Student: The target is a carrier domain-containing protein from Syntrophales: MSATLKKIREILLENFPEIGDLEIGAETRLGRIPGWDSMVAVNLQMFLDEFFHVVVILDLLNEETTLADLAGYIENPGAMARAAAKL

The starting binder is a nanobody, numbered sequentially along its chain: QVQLQESGGGLVQAGGSLRLSCAASGNLSNVLEMGWYRQAPGKEREFVAGIDYPGTLDYADSVKGRFTISRDNAKNTVYLQMNSLKPEDTAVYYCAVLKLVGRTTRDIYAYWGQGTQVTVSS

Here is the predicted structure of the unmutated complex.
């Protein structure tokens, strides 16, 4: 598990305690967070921005997004922008 | 809203070098990446190199080790140093800026330059 992925996991467990003891890893989808909705997505964006200083584009924070996807966006914001622009 | 002016294209022998420049002006708030794309006749436009707002560099596999992107923030200009050029690099090269637009900054938009021709002869 990459350092970025480990930190994303920590952020999730710390800020969304409703996850509980779910085994979360690289392939875990955000939709597994109980009560996932657009407000949870905005809150997650804020927490990721606070730690990584990367604003993950909201269209890419959906219930099908995996933790591996998030790590990739954070590690390469330019690639994230290209994905969001469908380039 | 964003204007891009490319320069530096031309004709060069295989193995040679060229340096492309792209000066950006207009509304440059919320830029996520500045980069280079290319399009050969009959092919789709493809990503070549980019530099994003934290400064991360990214390259297409076909150009890694041969091309180098850099940025002069004071001039809002990006450069593409192209070394060890091959006939397969022949294309129109486009500068692009990807930025967030709109009141909520949720929409992403790509702004394109006019393109500059690079022709590599064998």
């Amino acid at each position: 598990m990459s350092a970025t992925l480990k930190k994303i996991r920590e952020i999730l467990l710390e800020n969304f305690p409703e996850i509980g003891d779910l085994e979360i890893g690289a392939e875990t989808r955000l939709g597994r967070i109980p009560g996932w909705d657009s407000m949870v997505a905005v809150n997650l964006q804020m927490f990721l921005d606070e730690f990584f200083h990367v604003v993950v584009i909201l269209d890419l924070l959906n219930e099908e997004t995996t933790l591996a996807d998030l790590a990739g966006y954070i590690e390469n914001p330019g690639a994230m922008a290209r994905a969001a622009a469908k380039l | 809203q964003v204007q891009l002016q490319e320069s530096g294209g031309g004709l060069v022998q295989a193995g040679g070098s060229l340096r492309l420049s792209c000066a950006a002006s207009g509304n440059l708030s919320n830029v996520l990446e500045m980069g280079w794309y290319r399009q050969a006749p009959g092919k789709e436009r493809e990503f070549v190199a980019g530099i994003d707002y934290p400064g991360t560099l990214d390259y297409a596999d076909s150009v890694k080790g041969r091309f180098t992107i850099s940025r002069d923030n004071a001039k809002n200009t990006v450069y593409l140093q192209m070394n060890s050029l091959k006939p397969e690099d022949t294309a129109v090269y486009y500068c692009a800026v990807l930025k967030l637009v709109g009141r909520t900054t949720r929409d992403i938009y790509a702004y394109w330059g006019q393109g500059t021709q690079v022709t590599v002869s064998s």

Tutor: All structures and binding effects here are predicted by computation, not measured in a laboratory.

Student: The first trial makes Y53S and D58Y in the binder's CDR2. Y53 rests against target P77, while D58 hydrogen-bonds to target N76 and forms a salt bridge with R82. What happens?

Tutor: Predicted binding is far weaker, and no reliable pose emerges. Losing either the ring against the proline or the negative charge beside the arginine could be responsible. The starting design remains the reference, the best so far, on which each trial builds.

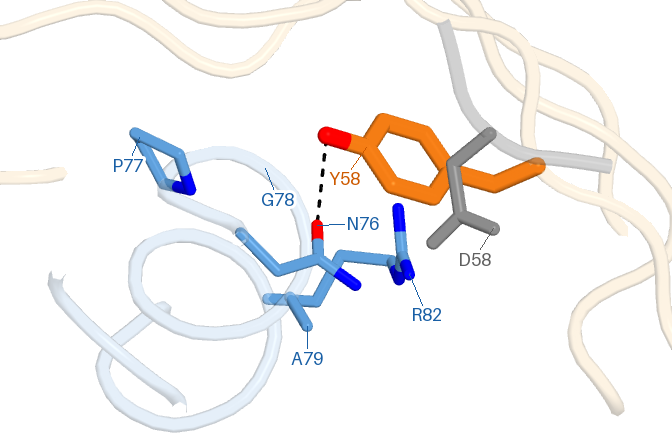
Binder D58Y near target N76 and R82, with the old side chain gray, the new one orange and target residues blue. Dashes in these pictures mark polar contacts in a single prediction; only those that persist from model to model count as bonds in the text.

Student: What about D58E with I108N? D58 holds target N76 and R82, and I108, in CDR3, packs against target A81, A84 and A85.

Tutor: This pair also gives much weaker predicted binding, with no dependable pose. Glutamate keeps the charge but reaches farther, and asparagine brings a polar amide to a nonpolar helix face. Either might fit poorly.

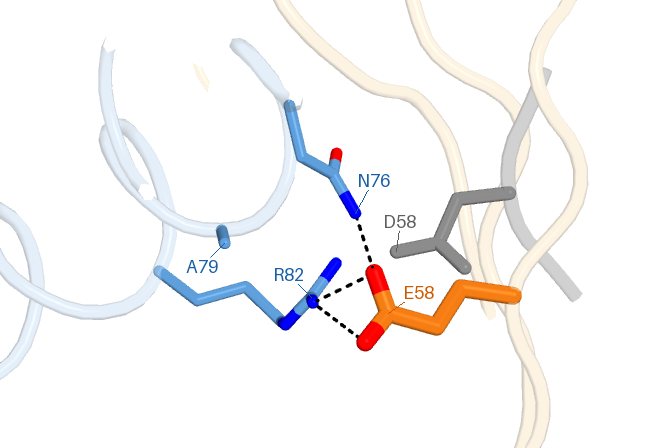
Binder D58E beside target N76 and R82.

Student: T105G and D107G change CDR3 residues that have no steady contact with the target. Does that matter?

Tutor: Predicted binding is stronger, and the pair enters the reference. Binder G105 and R106 now form backbone-to-backbone hydrogen bonds with target L58 and D59, respectively. The backbone of binder T104 bonds to target Q45, and G107 grazes target I57 and D59. Glycine allows backbone angles that other residues resist, so the loop can probably settle closer, though neither substitution can be credited separately.

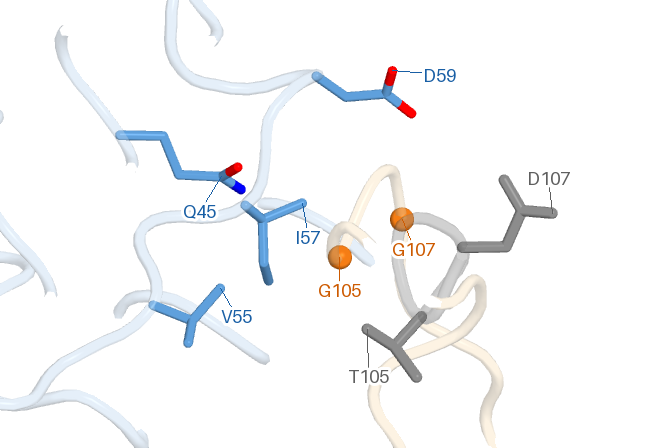
Binder T105G and D107G near target Q45, I57 and D59, with the old binder laid onto the new pose.

Student: Binder T104 now bonds to target Q45 through its backbone. What does T104G do?

Tutor: It leaves predicted binding about the same. Glycine makes the same bond, so the threonine side chain seems dispensable. The reference keeps T104.

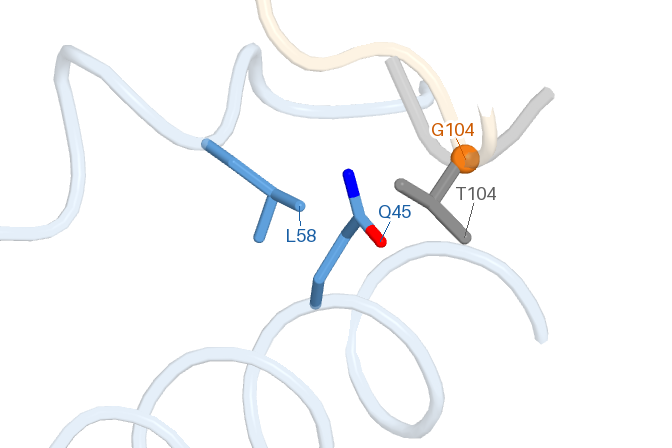
Binder T104G with target Q45 and L58.

Student: In the reference, binder I108 packs against target I57 as well as A81, A84 and A85. How does I108V fare?

Tutor: It strengthens predicted binding and is carried forward. Valine keeps those partners, while binder L100 loosens its contact with target I57. The contacts don't explain the gain; perhaps a branched hydrophobic side chain one carbon smaller sits more comfortably against this helix.

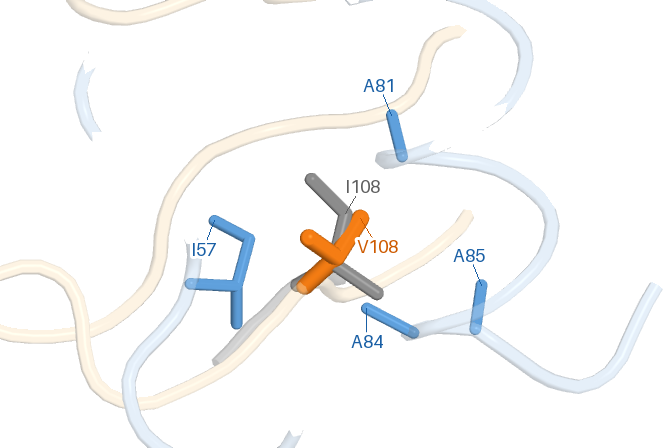
Binder I108V among target I57, A81, A84 and A85.

Student: Next come L98T and G105N in CDR3. L98 lies against target A81, R82 and L87, and G105 has its backbone bond to target L58.

Tutor: Predicted binding becomes far weaker. N105 keeps the bond and adds contact with target V55, but T98 only brushes target A81. Despite some added CDR2 contacts, binder E33, Y37 and V108 lose packing on target R82, L87 and A81, respectively. A small polar threonine may leave a gap where leucine sat, although the effects of the two substitutions are entangled.

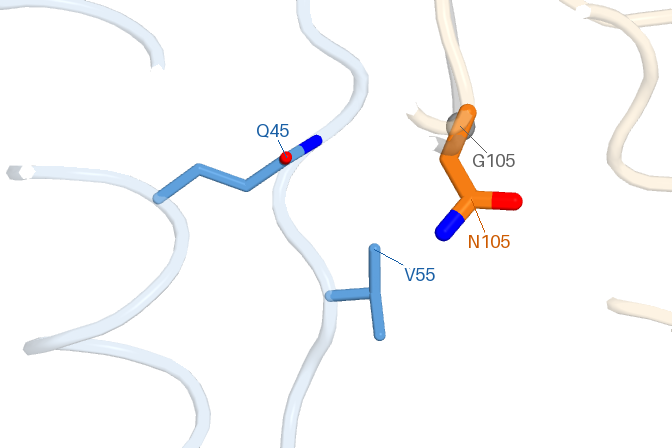
Binder G105N near target Q45 and V55.

Student: And Y53R with L98P? Binder Y53 touches target P77, and L98 spans target A81, R82 and L87.

Tutor: The result is much weaker predicted binding and no trustworthy pose. Arginine replaces a ring with a flexible charged chain, while proline shortens the side chain and constrains the backbone at the base of CDR3. Either could upset the fit.

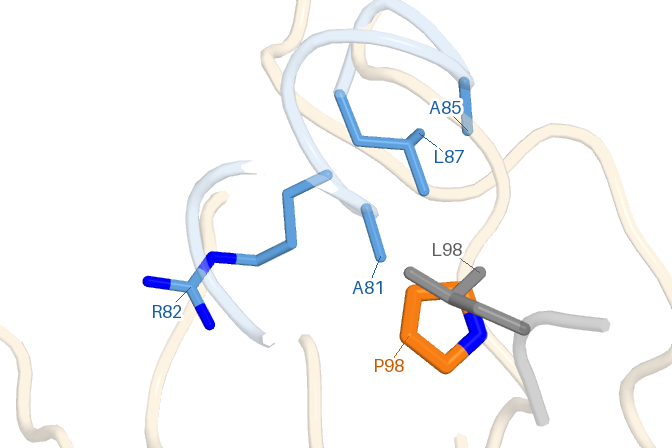
Binder L98P near target A81, R82 and L87, with the variant laid onto the earlier design's pose.

Student: Binder E33, in CDR1, packs against target G78 and R82 and forms a salt bridge with R82. D58 pairs with that same arginine and bonds to target N76. What if they become E33N and D58Q?

Tutor: Predicted binding is far weaker, and the binder's placement is uncertain. Amides can hydrogen-bond but carry no charge, so target R82 is left without either acidic partner, a plausible cause.

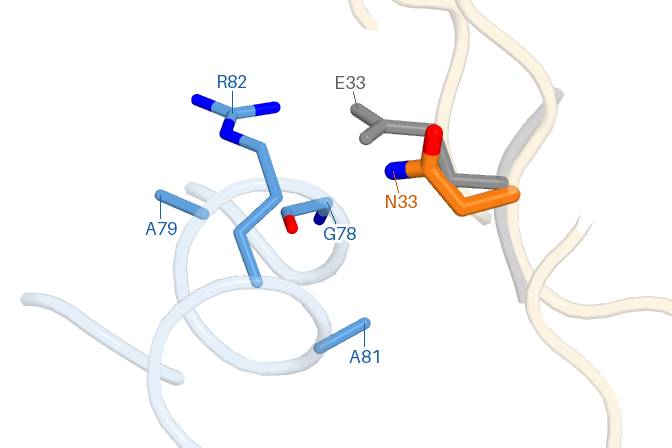
Binder E33N near target G78 and R82, with the variant laid onto the earlier design's pose.

Student: What does D58W do by itself, given the binder aspartate's links to target N76 and R82?

Tutor: It weakens predicted binding. Tryptophan leans on target N76, but both the hydrogen bond and the salt bridge disappear. Because this substitution comes alone, it supports the inference that aspartate's polar contacts are worth more here than a large ring's packing.

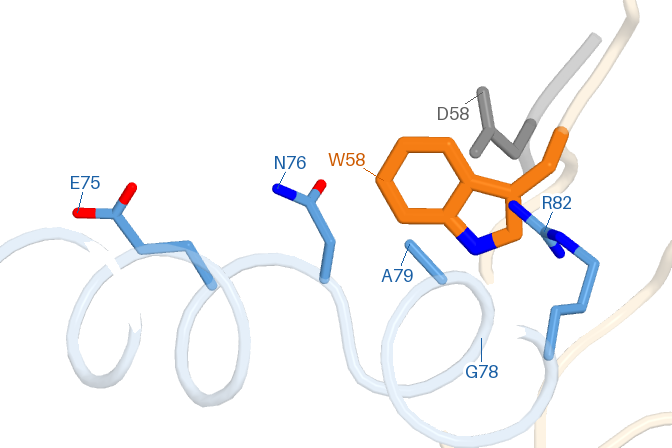
Binder D58W beside target N76 and R82.

Student: Now L100T and G105R in CDR3. L100 only grazes target I57, and G105 bonds to the backbone of target L58.

Tutor: Little changes in predicted binding, so the reference stands. T100 still grazes I57, and R105 keeps the backbone bond while reaching target V55. Binder L32 gains contact with target I57, and binder D52 and P54 with target P77. Added contacts evidently need not bring a net gain.

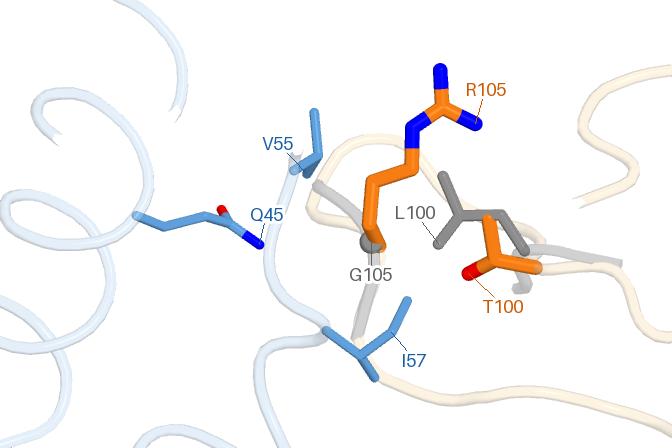
Binder G105R and L100T near target Q45, V55 and I57.

Student: Binder R106 bonds backbone to backbone with target D59. How about R106F?

Tutor: Predicted binding is essentially unchanged, and R106 stays. Phenylalanine preserves the bond and packs against target L58 and D59. With such different side chains doing equally well, the backbone probably supplies what matters.

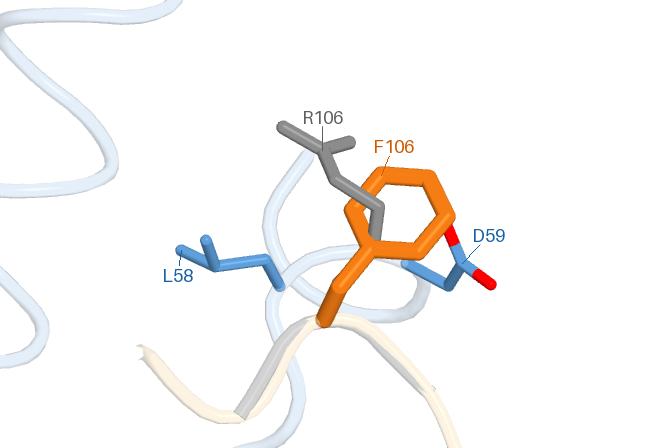
Binder R106F with target L58 and D59.

Student: Suppose R106K comes with L98Y. Binder R106 has that backbone bond to target D59, and L98 contacts target A81, R82 and L87.

Tutor: Together they give weaker predicted binding. K106 keeps the bond and even adds a salt bridge to target D59. Y98 still touches target A81 and R82 but trades L87 for A85. Binder framework residues Y37 and W112 also lose target L87, and V108 loses target A85. I suspect the bulky tyrosine disturbs this packing, but it is not tested alone.

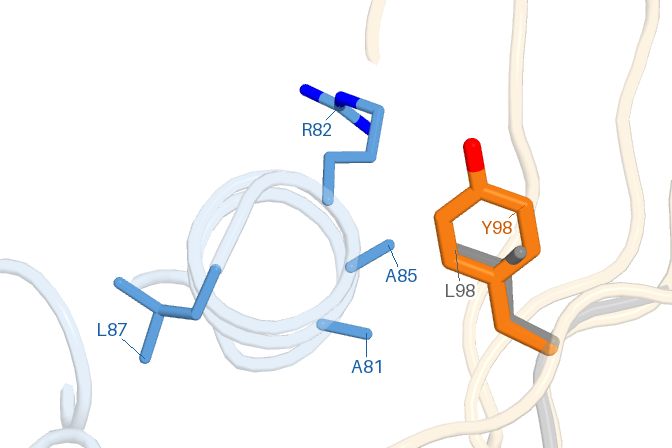
Binder L98Y among target A81, R82, A85 and L87.

Student: What about L100V together with T104G? Binder L100 has a glancing contact with target I57, and T104 a backbone bond to target Q45.

Tutor: Predicted binding is stronger, and both join the reference. Those contacts persist, and binder L32 now packs against target I57. T104G alone was neutral in an earlier reference, so the valine or the combination may be responsible. The L32 contact is an incomplete explanation, since it also appeared with L100T and G105R without benefit.

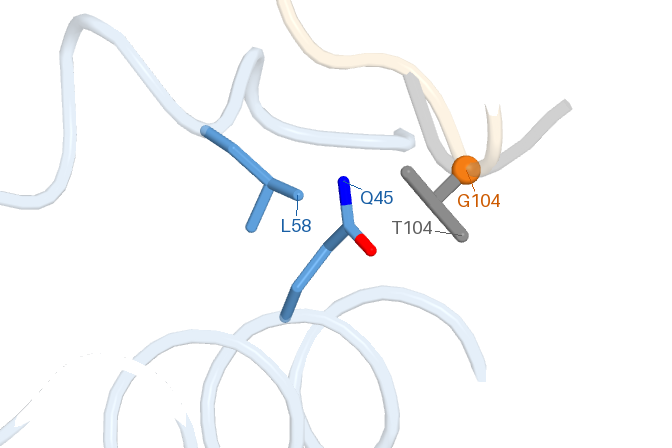
Binder T104G with target Q45 and L58.

Student: Binder G104 and G105 make backbone bonds to target Q45 and L58, respectively. What follows from G104S and G105I?

Tutor: Weaker predicted binding. I105 keeps its bond and touches target V55, but S104 has no steady contact, and binder L32 loses target I57. The pair may shift the loop away from target Q45. Simply having a side chain at 104 can't explain that, because threonine made the bond.

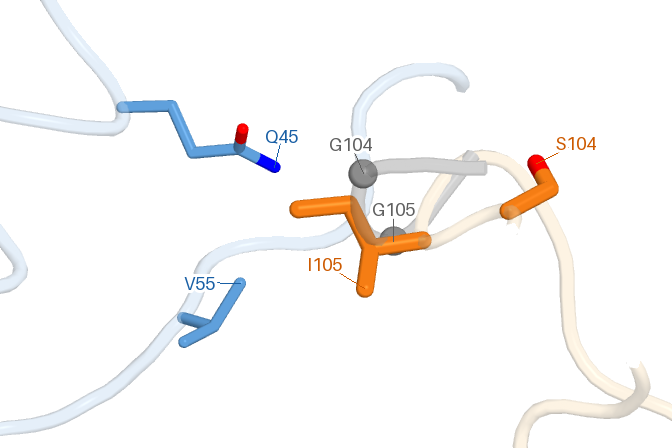
Binder G105I and G104S near target Q45 and V55.

Student: Take Y53F with A110L. Binder Y53 rests on target P77, and A110, in CDR3, just brushes target L87.

Tutor: Predicted binding is far weaker. F53 still packs on P77, while L110 grazes target A85 instead of L87. Binder Y37, L98 and W112 all lose target L87. The larger leucine may displace that end of the target, though the missing tyrosine hydroxyl could matter too.

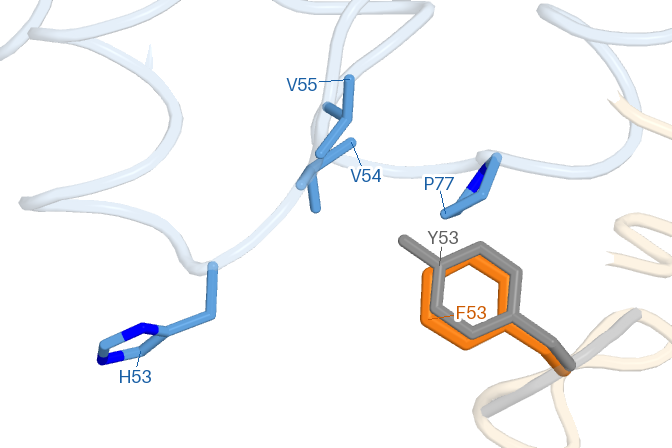
Binder Y53F near target H53, V55 and P77.

Student: Binder V108 sits against target I57, A81, A84 and A85. What does V108H do?

Tutor: It makes predicted binding much weaker. Histidine retains only target A84 and A85. Binder L32 loses target I57, and binder Y37 and L98 lose target L87. A polar ring appears ill suited to this snug nonpolar site, consistent with valine outperforming the larger isoleucine.

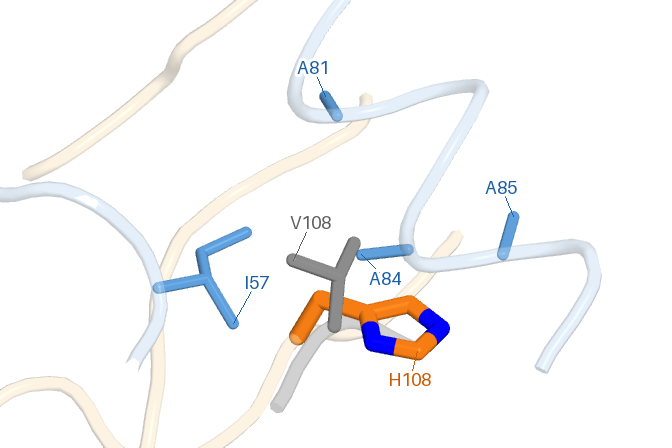
Binder V108H among target I57, A81, A84 and A85.

Student: And G105Q alone, where the binder's glycine bonds to the backbone of target L58?

Tutor: There is no real change in predicted binding, so G105 stays. Glutamine keeps the bond and packs against target V55, as asparagine, arginine and isoleucine did. The bond therefore doesn't require glycine, and touching V55 seems to add little.

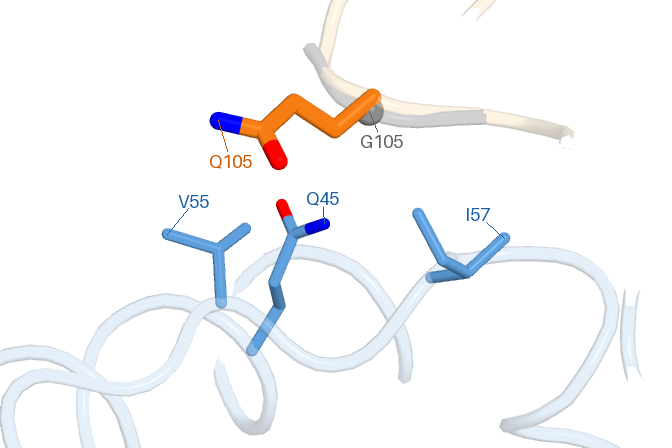
Binder G105Q near target Q45, V55 and I57.

Student: How do D58H and G104Y fare? Binder D58 engages target N76 and R82, and the backbone of G104 bonds to target Q45.

Tutor: With these, predicted binding is weaker. Y104 keeps its backbone bond and H58 still hydrogen-bonds to target N76, but the salt bridge from position 58 is gone, and binder E33 loses packing against target R82. The lost charge is a likely cause, as with D58W, though the tyrosine may contribute.

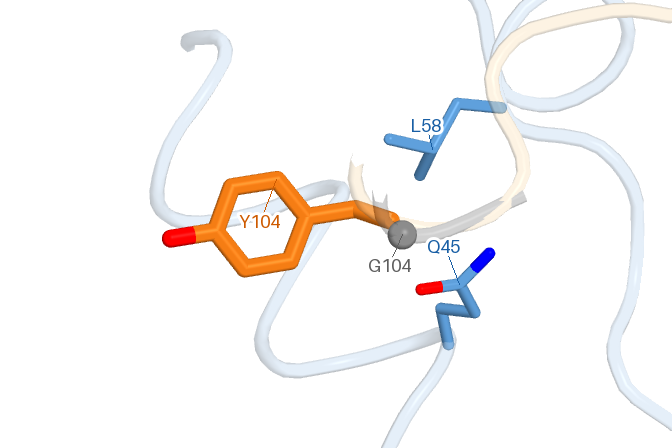
Binder G104Y with target Q45 and L58.

Student: What about A110L by itself, replacing the binder alanine that lightly touches target L87?

Tutor: Predicted binding is weaker. Leucine packs on target A85, but binder Y37 and L98 lose target L87, and binder L32 loses target I57. Extra bulk here apparently disrupts more than it adds. The drop was larger with Y53F included, hinting that the tyrosine hydroxyl helps, though the contacts don't show how.

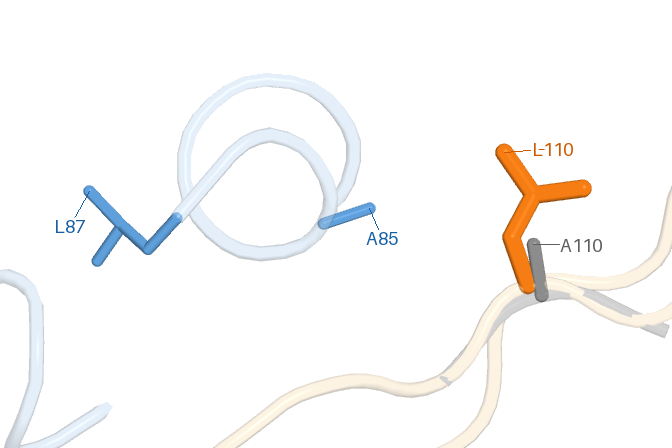
Binder A110L beside target A85 and L87.

Student: Which design is best overall?

Tutor: The reference carrying L100V, T104G, T105G, D107G and I108V, all in CDR3. Its predicted binding is far stronger than the starting design's, and its interface is modelled with confidence: QVQLQESGGGLVQAGGSLRLSCAASGNLSNVLEMGWYRQAPGKEREFVAGIDYPGTLDYADSVKGRFTISRDNAKNTVYLQMNSLKPEDTAVYYCAVLKVVGRGGRGVYAYWGQGTQVTVSS

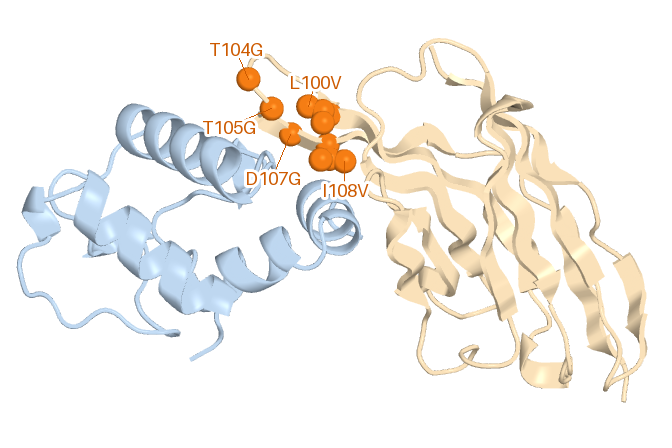
The whole final complex, with the target pale blue, the binder pale orange and the side chains that differ from the start as orange spheres.

Student: So what does this target want from a binder?

Tutor: The predictions favor acidic partners for target R82, supplied by binder E33 and D58, with D58 also bonding to target N76. Nearby, binder D52, Y53 and P54 cover target P77, and D52 bonds to the backbone of target G78.

Along the target's A81 to A85 helix and at L87, they favor closely fitted hydrophobic side chains: binder L32, L98 and V108, supported by framework Y37, F47 and W112, with a small alanine at 110.

In CDR3, they favor a glycine-rich loop whose backbone at 104 to 106 bonds to target Q45, L58 and D59, with valine at 100 in the best design. Binder positions 105 and 106 tolerate quite different side chains.

The predictions argue against removing the charges around target R82, adding bulk at binder 108 or 110, and disturbing the packing around target L87. Replacing binder L98 or Y53 also looks unfavorable, although those positions only ever change alongside others.